Student: The target is a putative transcriptional regulator from Spirochaetaceae.

Target sequence: MNERLGTDSPLFLQIKQKIEDMIVSGSLQAGDQVPSSTNLVNFYQVNHLTVLKGMNLLVDEGVIYKKRGVGMFVADDARIRLLQQRREQLSDQFIRPLLREARYLEVSLPELVTMITNCAKEE

Starting nanobody sequence: QVQLQESGGGLVQAGGSLRLSCKASGILSRLDEVTWYRQAPGKERELVALIMRSGAILTVDSVKGRFTISRDNVQNTVYLEMNNLKPEDTAVYYCNAQRRAEGADYWGQGTQVTVSS

The two are predicted to dock like this:
């Protein structure tokens, strides 16, 4: 799925997240080869250094690994690591901003829980 | 060495459909990445969709929901199904394949797609 890059965060972090999304969704599995940097450049319309920076962060985190002269591949435990990382980030990236906005709108915690439950039923 | 041959182009009215084929002369499953590009007159070549050996797919937003890339490893062919075609889809469509362990990059000669209004 082609998703436009936004303007709210550095492009290299967005490239990093797009590749992570492919792993989390199961589109790329352990041992699979990641799309080439050239095609990611052409797909996302960003410069090569931006793509390489995003990919290198994933290498540094052990999510993907480099086979010299061959390319980048998904690490054996990449999906498990990413899912655990995202669960640990739920509080800071989603729950705390929600609680802050609820406080500004004077929505009580019990009322907020009710709203969340109702939204879940509409899914 | 792999040779790529595109086919399935032609003239079609807006709203119509075409199915492009990219047949490889070798074993398709050995190619790491197969990509459809297109080039309209006076414009630079642009990526349309790609499919990895793993089956992972990327498709650009301008054709998402209308174009579908797929492959058949038995027939050694990658397809681009193009639906709801628009005049702006008019271009020469090229198949590209990569075999990165060898640094190899293969291109077909292209097939013309013309969408009339």
């Amino acid at each position: 799925m082609n998703e436009r890059l936004g303007t709210d965060s550095p492009l290299f972090l967005q490239i990093k997240q797009k590749i992570e999304d492919m792993i989390v969704s199961g589109s790329l599995q352990a041992g699979d080869q990641v799309p080439s940097s050239t095609n990611l450049v052409n797909f996302y319309q960003v410069n090569h250094l931006t793509v390489l920076k995003g990919m290198n962060l994933l290498v540094d985190e052990g999510v993907i690994y480099k086979k010299r002269g061959v390319g980048m591949f998904v690490a054996d435990d990449a999906r498990i690591r990413l899912l655990q990382q995202r669960r640990e980030q739920l509080s800071d990236q989603f729950i705390r901003p929600l609680l802050r906005e609820a406080r500004y709108l004077e929505v009580s915690l019990p009322e907020l829980v009710t709203m969340i439950t109702n939204c879940a039923k509409e899914e | 060495q792999v040779q790529l041959q595109e086919s399935g182009g032609g003239l079609v009215q807006a709203g119509g459909s075409l199915r492009l084929s990219c047949k490889a002369s070798g074993i398709l499953s050995r190619l790491d990445e197969v990509t459809w590009y297109r080039q309209a007159p006076g414009k630079e070549r642009e990526l349309v969709a790609l499919i990895m050996r793993s089956g992972a797919i990327l498709t650009v937003d301008s054709v998402k929901g209308r174009f579908t890339i797929s492959r058949d490893n038995v027939q050694n062919t990658v397809y681009l199904e193009m639906n709801n075609l628009k005049p702006e889809d008019t271009a020469v469509y090229y198949c590209n394949a990569q075999r990165r362990a060898e640094g190899a990059d293969y291109w077909g000669q292209g097939t013309q797609v013309t969408v009339s209004s």

Tutor: All the structures and binding effects we discuss are computed predictions, not measurements.

Student: Numbering sequentially along each chain, the first trial gives the binder p.Asp32His, p.Ser54Asn and p.Thr59Gln. What happens?

Tutor: The variant underperforms in silico, so the starting design remains the parent sequence, the one we build on. In CDR1, His32 keeps aspartate's contact with target Gln33 and adds hydrogen bonds to it and the Val34 backbone. In CDR2, Asn54 adds hydrogen bonds to target Ser27 and Asp32, while Gln59 loses a backbone hydrogen bond to target Asn2. These contacts don't readily explain the decline.

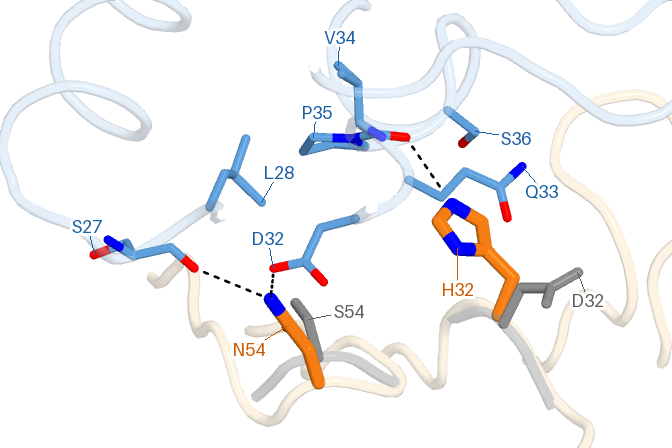
Binder p.Asp32His and p.Ser54Asn near target Ser27, Asp32, Gln33 and Val34, with old side chains gray, new ones orange and target residues blue. Here and below, any dashes link polar atoms that lie close in one sampled model; a bond that most other predictions lack is treated as absent in the text.

Student: What about p.Glu33Met in CDR1?

Tutor: It is predicted to be very harmful. Binder Glu33 lies against target Pro35, Ser36 and Asn39, hydrogen bonding to Asn39 and to both the side chain and backbone of Ser36. With methionine, no reliable binding arrangement emerges. It has similar reach but no carboxylate, so it probably cannot sustain that network.

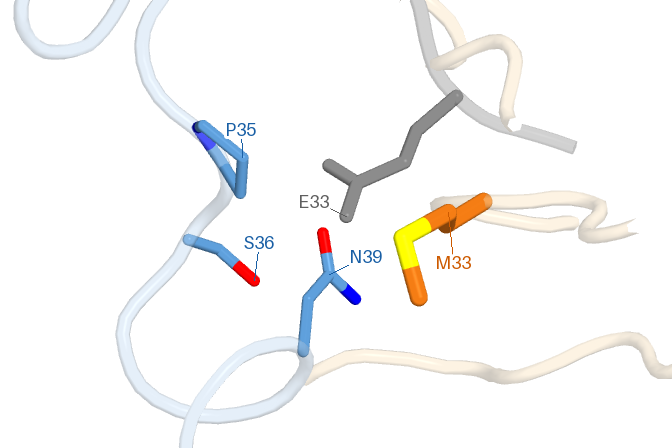
Binder p.Glu33Met beside target Pro35, Ser36 and Asn39.

Student: How do p.Thr35Ser, p.Ile57Leu and p.Thr59Lys fare together?

Tutor: The modelled interaction gets weaker. In CDR1, Ser35 loses threonine's hydrogen bond to target Asn39. In CDR2, position 57 goes from marginal contact to nothing lasting, and Lys59 gives up the backbone bond to target Asn2, only grazing Glu3 and Phe43. No single replacement can be blamed.

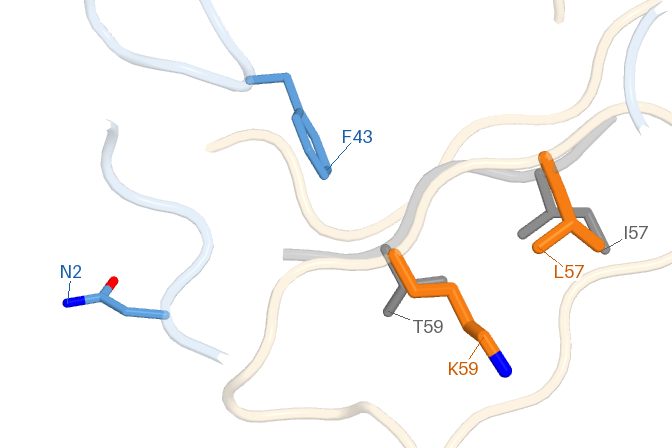
Binder p.Thr59Lys and p.Ile57Leu with target Asn2 and Phe43.

Student: And p.Arg53Asn in CDR2, with p.Arg100Tyr and p.Ala101Ser in CDR3?

Tutor: This variant badly underperforms in silico, and its placement is uncertain. In the parent sequence, Arg53 has no stable partner, Ala101 brushes target Gly69 and Val70, and Arg100 rests on target Gln33 and Ser36 while hydrogen bonding to the Val34 backbone. A rigid tyrosine may fit poorly where flexible arginine lies, though this trial doesn't isolate it.

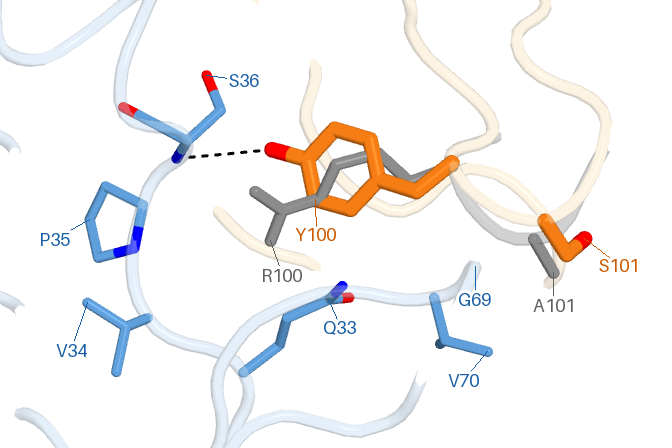
Binder p.Arg100Tyr and p.Ala101Ser near target Gln33, Val34, Ser36, Gly69 and Val70.

Student: What comes of p.Ser54Tyr, p.Ile57Met and p.Arg100Thr?

Tutor: The combination is predicted to be harmful. Tyr54 touches target Asp32 as serine does, and Met57 finds no lasting contact. The short Thr100 meets target Val70 instead of Gln33, Val34 and Ser36. Losing arginine's reach is one plausible cost.

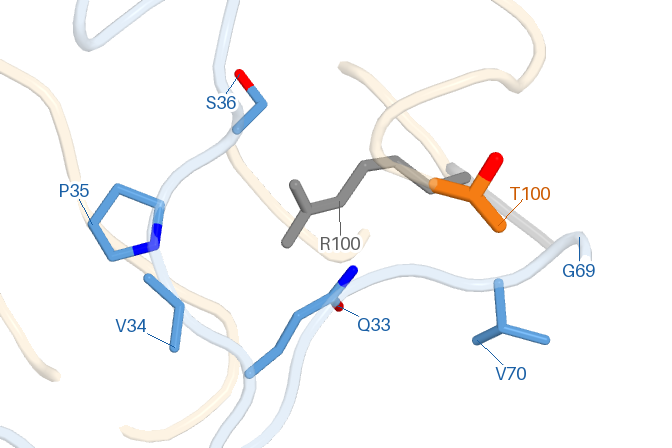
Binder p.Arg100Thr with target Gln33, Val34, Ser36 and Val70.

Student: Suppose p.Ser54Tyr comes with p.Glu33Tyr and p.Ala101Asp?

Tutor: The modelled interaction gets much weaker, leaving no trustworthy contacts to inspect. Tyr54 allows a defined complex in the previous trial, so suspicion falls more on swapping binder Glu33's carboxylate for a bulky ring beside target Ser36 and Asn39. The new charge at binder position 101 could also contribute.

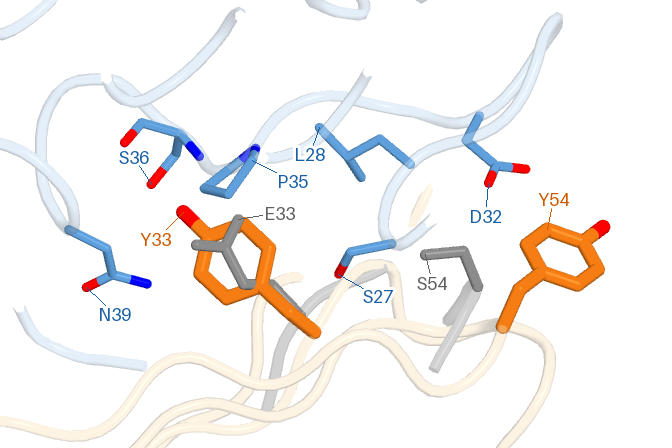
Binder p.Glu33Tyr and p.Ser54Tyr, overlaid on the parent's pose, near target Asp32, Pro35, Ser36 and Asn39.

Student: What do p.Leu50Gln, p.Ala56Phe and p.Thr59Val do in CDR2?

Tutor: They are predicted to be very harmful together, and the complex is left unresolved. In the parent sequence, Leu50 sits against target Asn39, Ala56 against Leu28, and Thr59 bonds to the target's Asn2 backbone. Added polarity at 50 or crowding at 56 might spoil that fit.

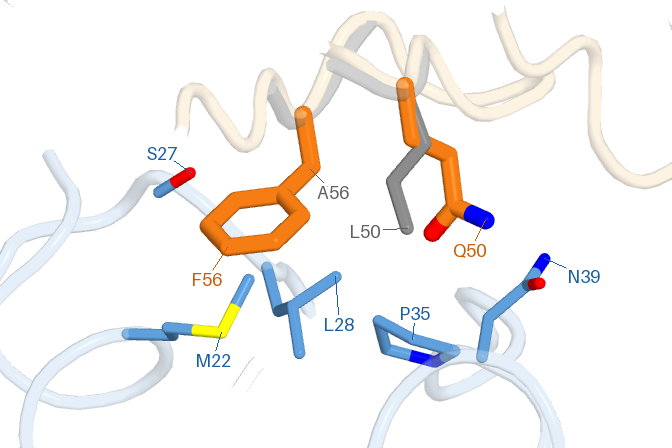
Binder p.Ala56Phe and p.Leu50Gln, overlaid on the parent's pose, near target Leu28, Pro35 and Asn39.

Student: How about p.Asp32Glu, p.Ser54Phe and p.Ile57Asn?

Tutor: That set underperforms in silico. Beforehand, binder Asp32 contacts target Gln33, binder Ser54 contacts target Asp32, and binder Ile57 hardly participates. The variant cannot be placed reliably, so the cause stays open.

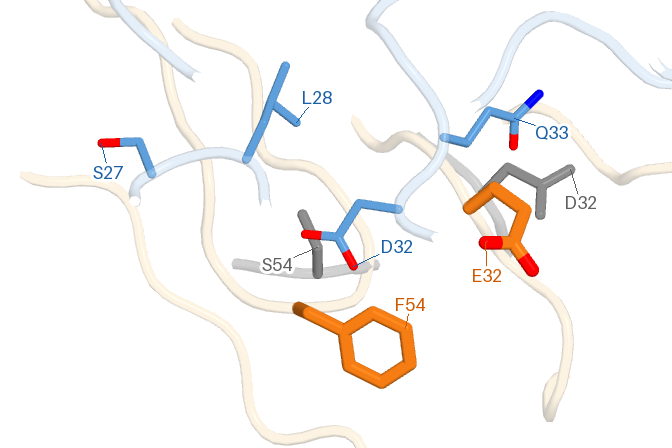
Binder p.Ser54Phe and p.Asp32Glu beside target Ser27, Leu28, Asp32 and Gln33.

Student: What does p.Leu50Ala do alone?

Tutor: It makes the modelled interaction far weaker, with no dependable binding geometry. Leucine reaches target Asn39, and trimming it to a methyl group probably leaves a gap or removes support from neighboring binder side chains.

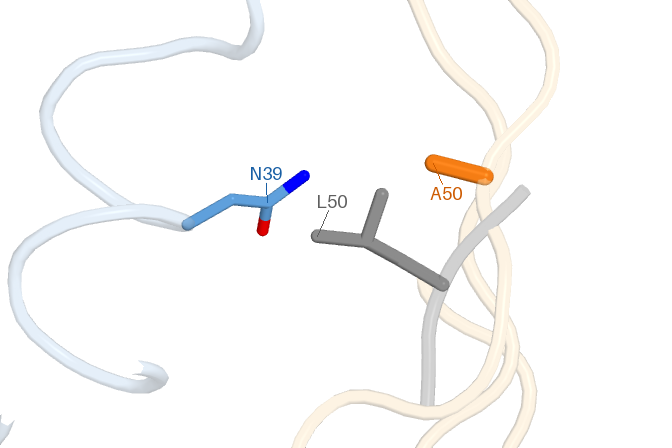
Binder p.Leu50Ala beside target Asn39.

Student: And p.Thr35Ser, p.Thr59Ile and p.Ala101Gly?

Tutor: This variant outperforms the parent sequence in silico, and all three replacements carry forward. Where Ala101 only skims the target, Gly101 forms a backbone-to-backbone hydrogen bond with target Val70, perhaps because glycine lets CDR3 bend more freely. Binder Gln98 also gains a hydrogen bond to target Ser36. Ser35 and Ile59 lose the bonds to target Asn39 and Asn2, so those appear dispensable. The credit belongs to the set.

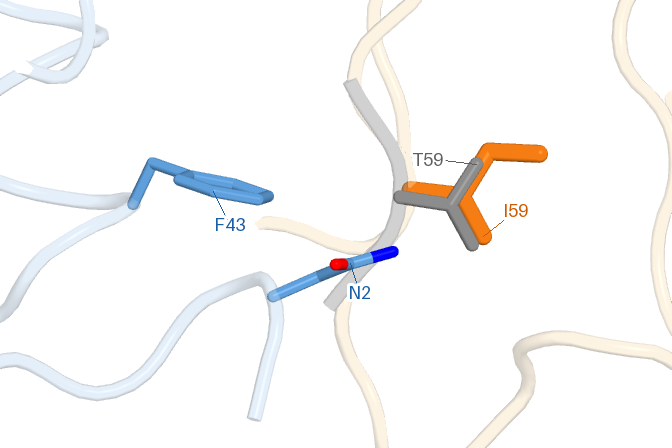
Binder p.Thr59Ile with target Asn2 and Phe43.

Student: On that new parent sequence, what does p.Leu58Gln do?

Tutor: It is predicted to be severely harmful. Leu58, in CDR2, leans on the ring of Phe43 in a target helix, whereas the glutamine variant has no clear placement. A polar amide is probably costly to bury against that greasy surface.

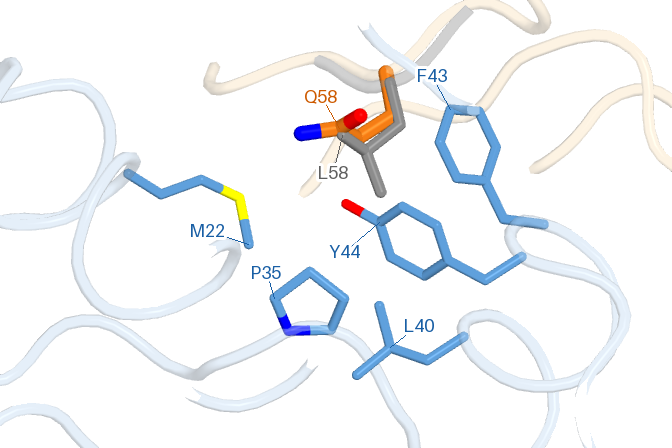
Binder p.Leu58Gln, overlaid on the parent's pose, among target Met22, Pro35, Leu40, Phe43 and Tyr44.

Student: What about p.Gln98Thr in CDR3?

Tutor: It is predicted to be harmless, but brings no gain and isn't kept. The shorter threonine loses the hydrogen bond to target Ser36, and the bond from binder Gly101 to target Val70 also disappears. Neither seems essential, which cautions against crediting them for the earlier improvement.

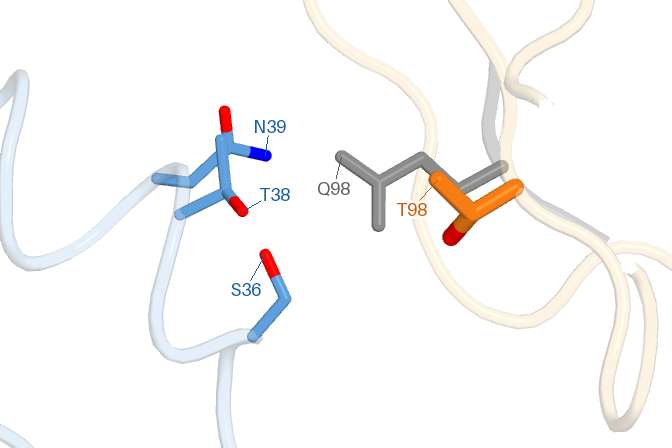
Binder p.Gln98Thr near target Ser36, Thr38 and Asn39.

Student: How does the trial with p.Ser54Pro, p.Leu58Arg and p.Ile59Leu turn out?

Tutor: It underperforms by a wide margin in silico, yielding no credible complex. Arginine puts a charge where Leu58 meets target Phe43, a likely mismatch given the glutamine result. Proline could also distort CDR2 near target Asp32, while binder Ile59 has little contact to lose.

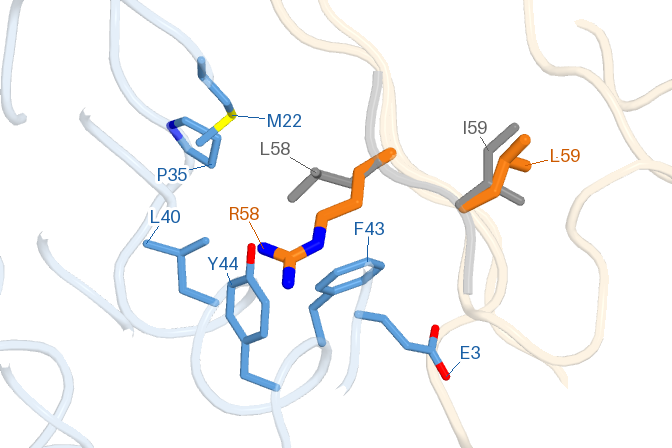
Binder p.Leu58Arg and p.Ile59Leu, overlaid on the parent's pose, near target Glu3, Leu40, Phe43 and Tyr44.

Student: What follows from p.Asp32Glu, p.Ile57Phe and p.Leu58Met?

Tutor: The modelled interaction gets stronger, and this becomes the parent sequence. Met58 keeps leucine's contact with target Phe43 and also reaches Pro35, Leu40 and Tyr44, suggesting that a flexible nonpolar chain fills this patch better. Binder Glu32 still touches target Gln33, and position 57 still has no lasting partner. CDR3 shifts its hydrogen bonds too, with Gln98 and Gly103 now meeting the target backbone at Val70 and Gly69. Met58 is the likeliest contributor, but it isn't tested alone.

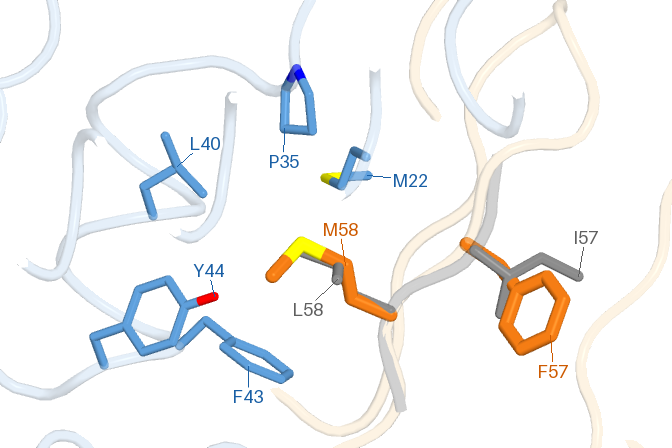
Binder p.Leu58Met and p.Ile57Phe with target Met22, Pro35, Leu40, Phe43 and Tyr44.

Student: And p.Arg99Leu in CDR3?

Tutor: That replacement is predicted to be helpful and joins the parent sequence. Neither arginine nor leucine stays in touch with the target, so contacts don't explain it. An effect on loop shape or overall charge is possible.

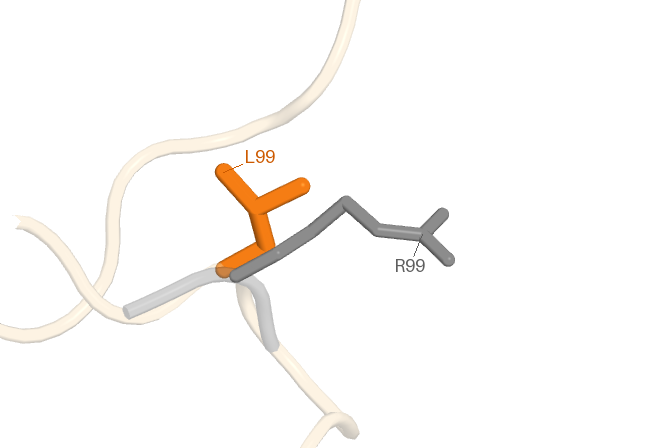
Binder p.Arg99Leu, with no target residue close enough to be drawn.

Student: What happens with p.Glu33Asp?

Tutor: The modelled interaction becomes much weaker, and the binder's position is uncertain. Aspartate keeps the charge but is one methylene shorter. Bonding to target Ser36 and Asn39 therefore seems to need glutamate's reach as well as its carboxylate.

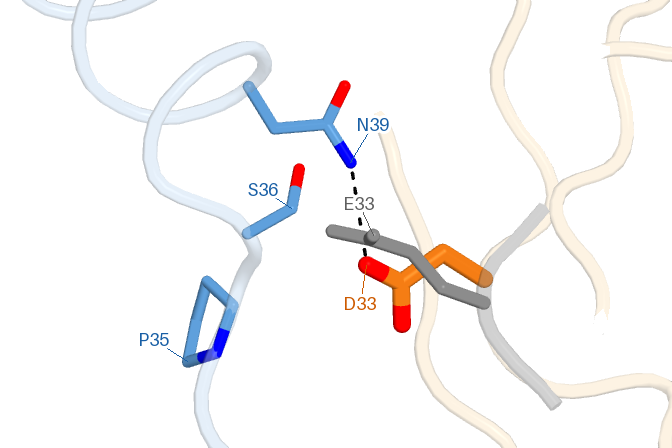
Binder p.Glu33Asp beside target Pro35, Ser36 and Asn39.

Student: How do p.Ser35Pro, p.Met58Phe and p.Ile59Phe fare?

Tutor: Together they greatly underperform in silico, with no reliable structure for the complex. Binder Ser35 and Ile59 only graze target Asn39 and Phe43, whereas Met58 nestles into the hydrophobic patch. A rigid ring may not fit there, or proline may disrupt the binder's backbone; the effects can't be separated.

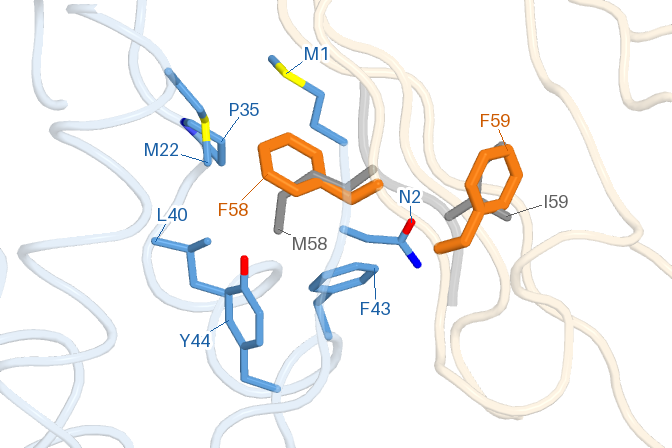
Binder p.Met58Phe and p.Ile59Phe near target Pro35, Leu40, Phe43 and Tyr44.

Student: What does p.Gln98Thr do in the current parent sequence?

Tutor: The modelled interaction is essentially unchanged, and Gln98 stays. Threonine drops the hydrogen bonds to target Gln33 and the Val70 backbone, while binder Ser54 gains one to the backbone of target Ser27. Again, glutamine's bonds look expendable.

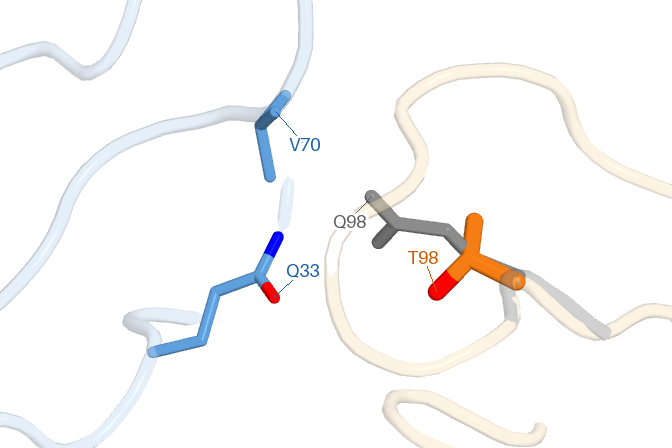
Binder p.Gln98Thr with target Gln33 and Val70.

Student: Which design is best overall?

Tutor: The one carrying p.Asp32Glu, p.Thr35Ser, p.Ile57Phe, p.Leu58Met, p.Thr59Ile, p.Arg99Leu and p.Ala101Gly. It far outperforms the starting design in silico, and its interface is predicted with confidence.

Final sequence: QVQLQESGGGLVQAGGSLRLSCKASGILSRLEEVSWYRQAPGKERELVALIMRSGAFMIVDSVKGRFTISRDNVQNTVYLEMNNLKPEDTAVYYCNAQLRGEGADYWGQGTQVTVSS

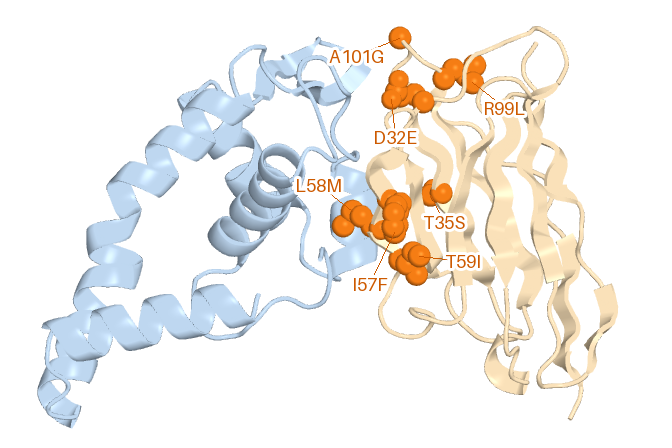
The whole final complex, with the target pale blue, the binder pale orange and side chains that differ from the start as orange spheres.

Student: So what does this target want from a binder?

Tutor: The predictions favor glutamate at binder position 33, bonding to target Ser36 and Asn39; leucine's bulk at 50, against target Pro35 and Asn39; and a flexible nonpolar side chain at 58, with methionine covering target Pro35, Leu40, Phe43 and Tyr44. Around these, binder Tyr37 hydrogen bonds to target Asn39 and Asn42, binder Leu47 and Val60 meet target Phe43, and binder Met52 lies along target Gln33 to Pro35, though no trial varies those positions. In CDR3, the predictions favor Leu99 and, as part of a set, Gly101, while position 98 accepts glutamine or threonine.

They argue against shortening Glu33 or removing its carboxylate, shrinking Leu50, and putting a polar side chain at 58. Arginine or phenylalanine at 58 and proline at 35 or 54 also look risky, although they appear only in combinations. Extra hydrogen bonds around the edge are a poor guide to predicted binding, so preserving the fit at 33, 50 and 58 comes first.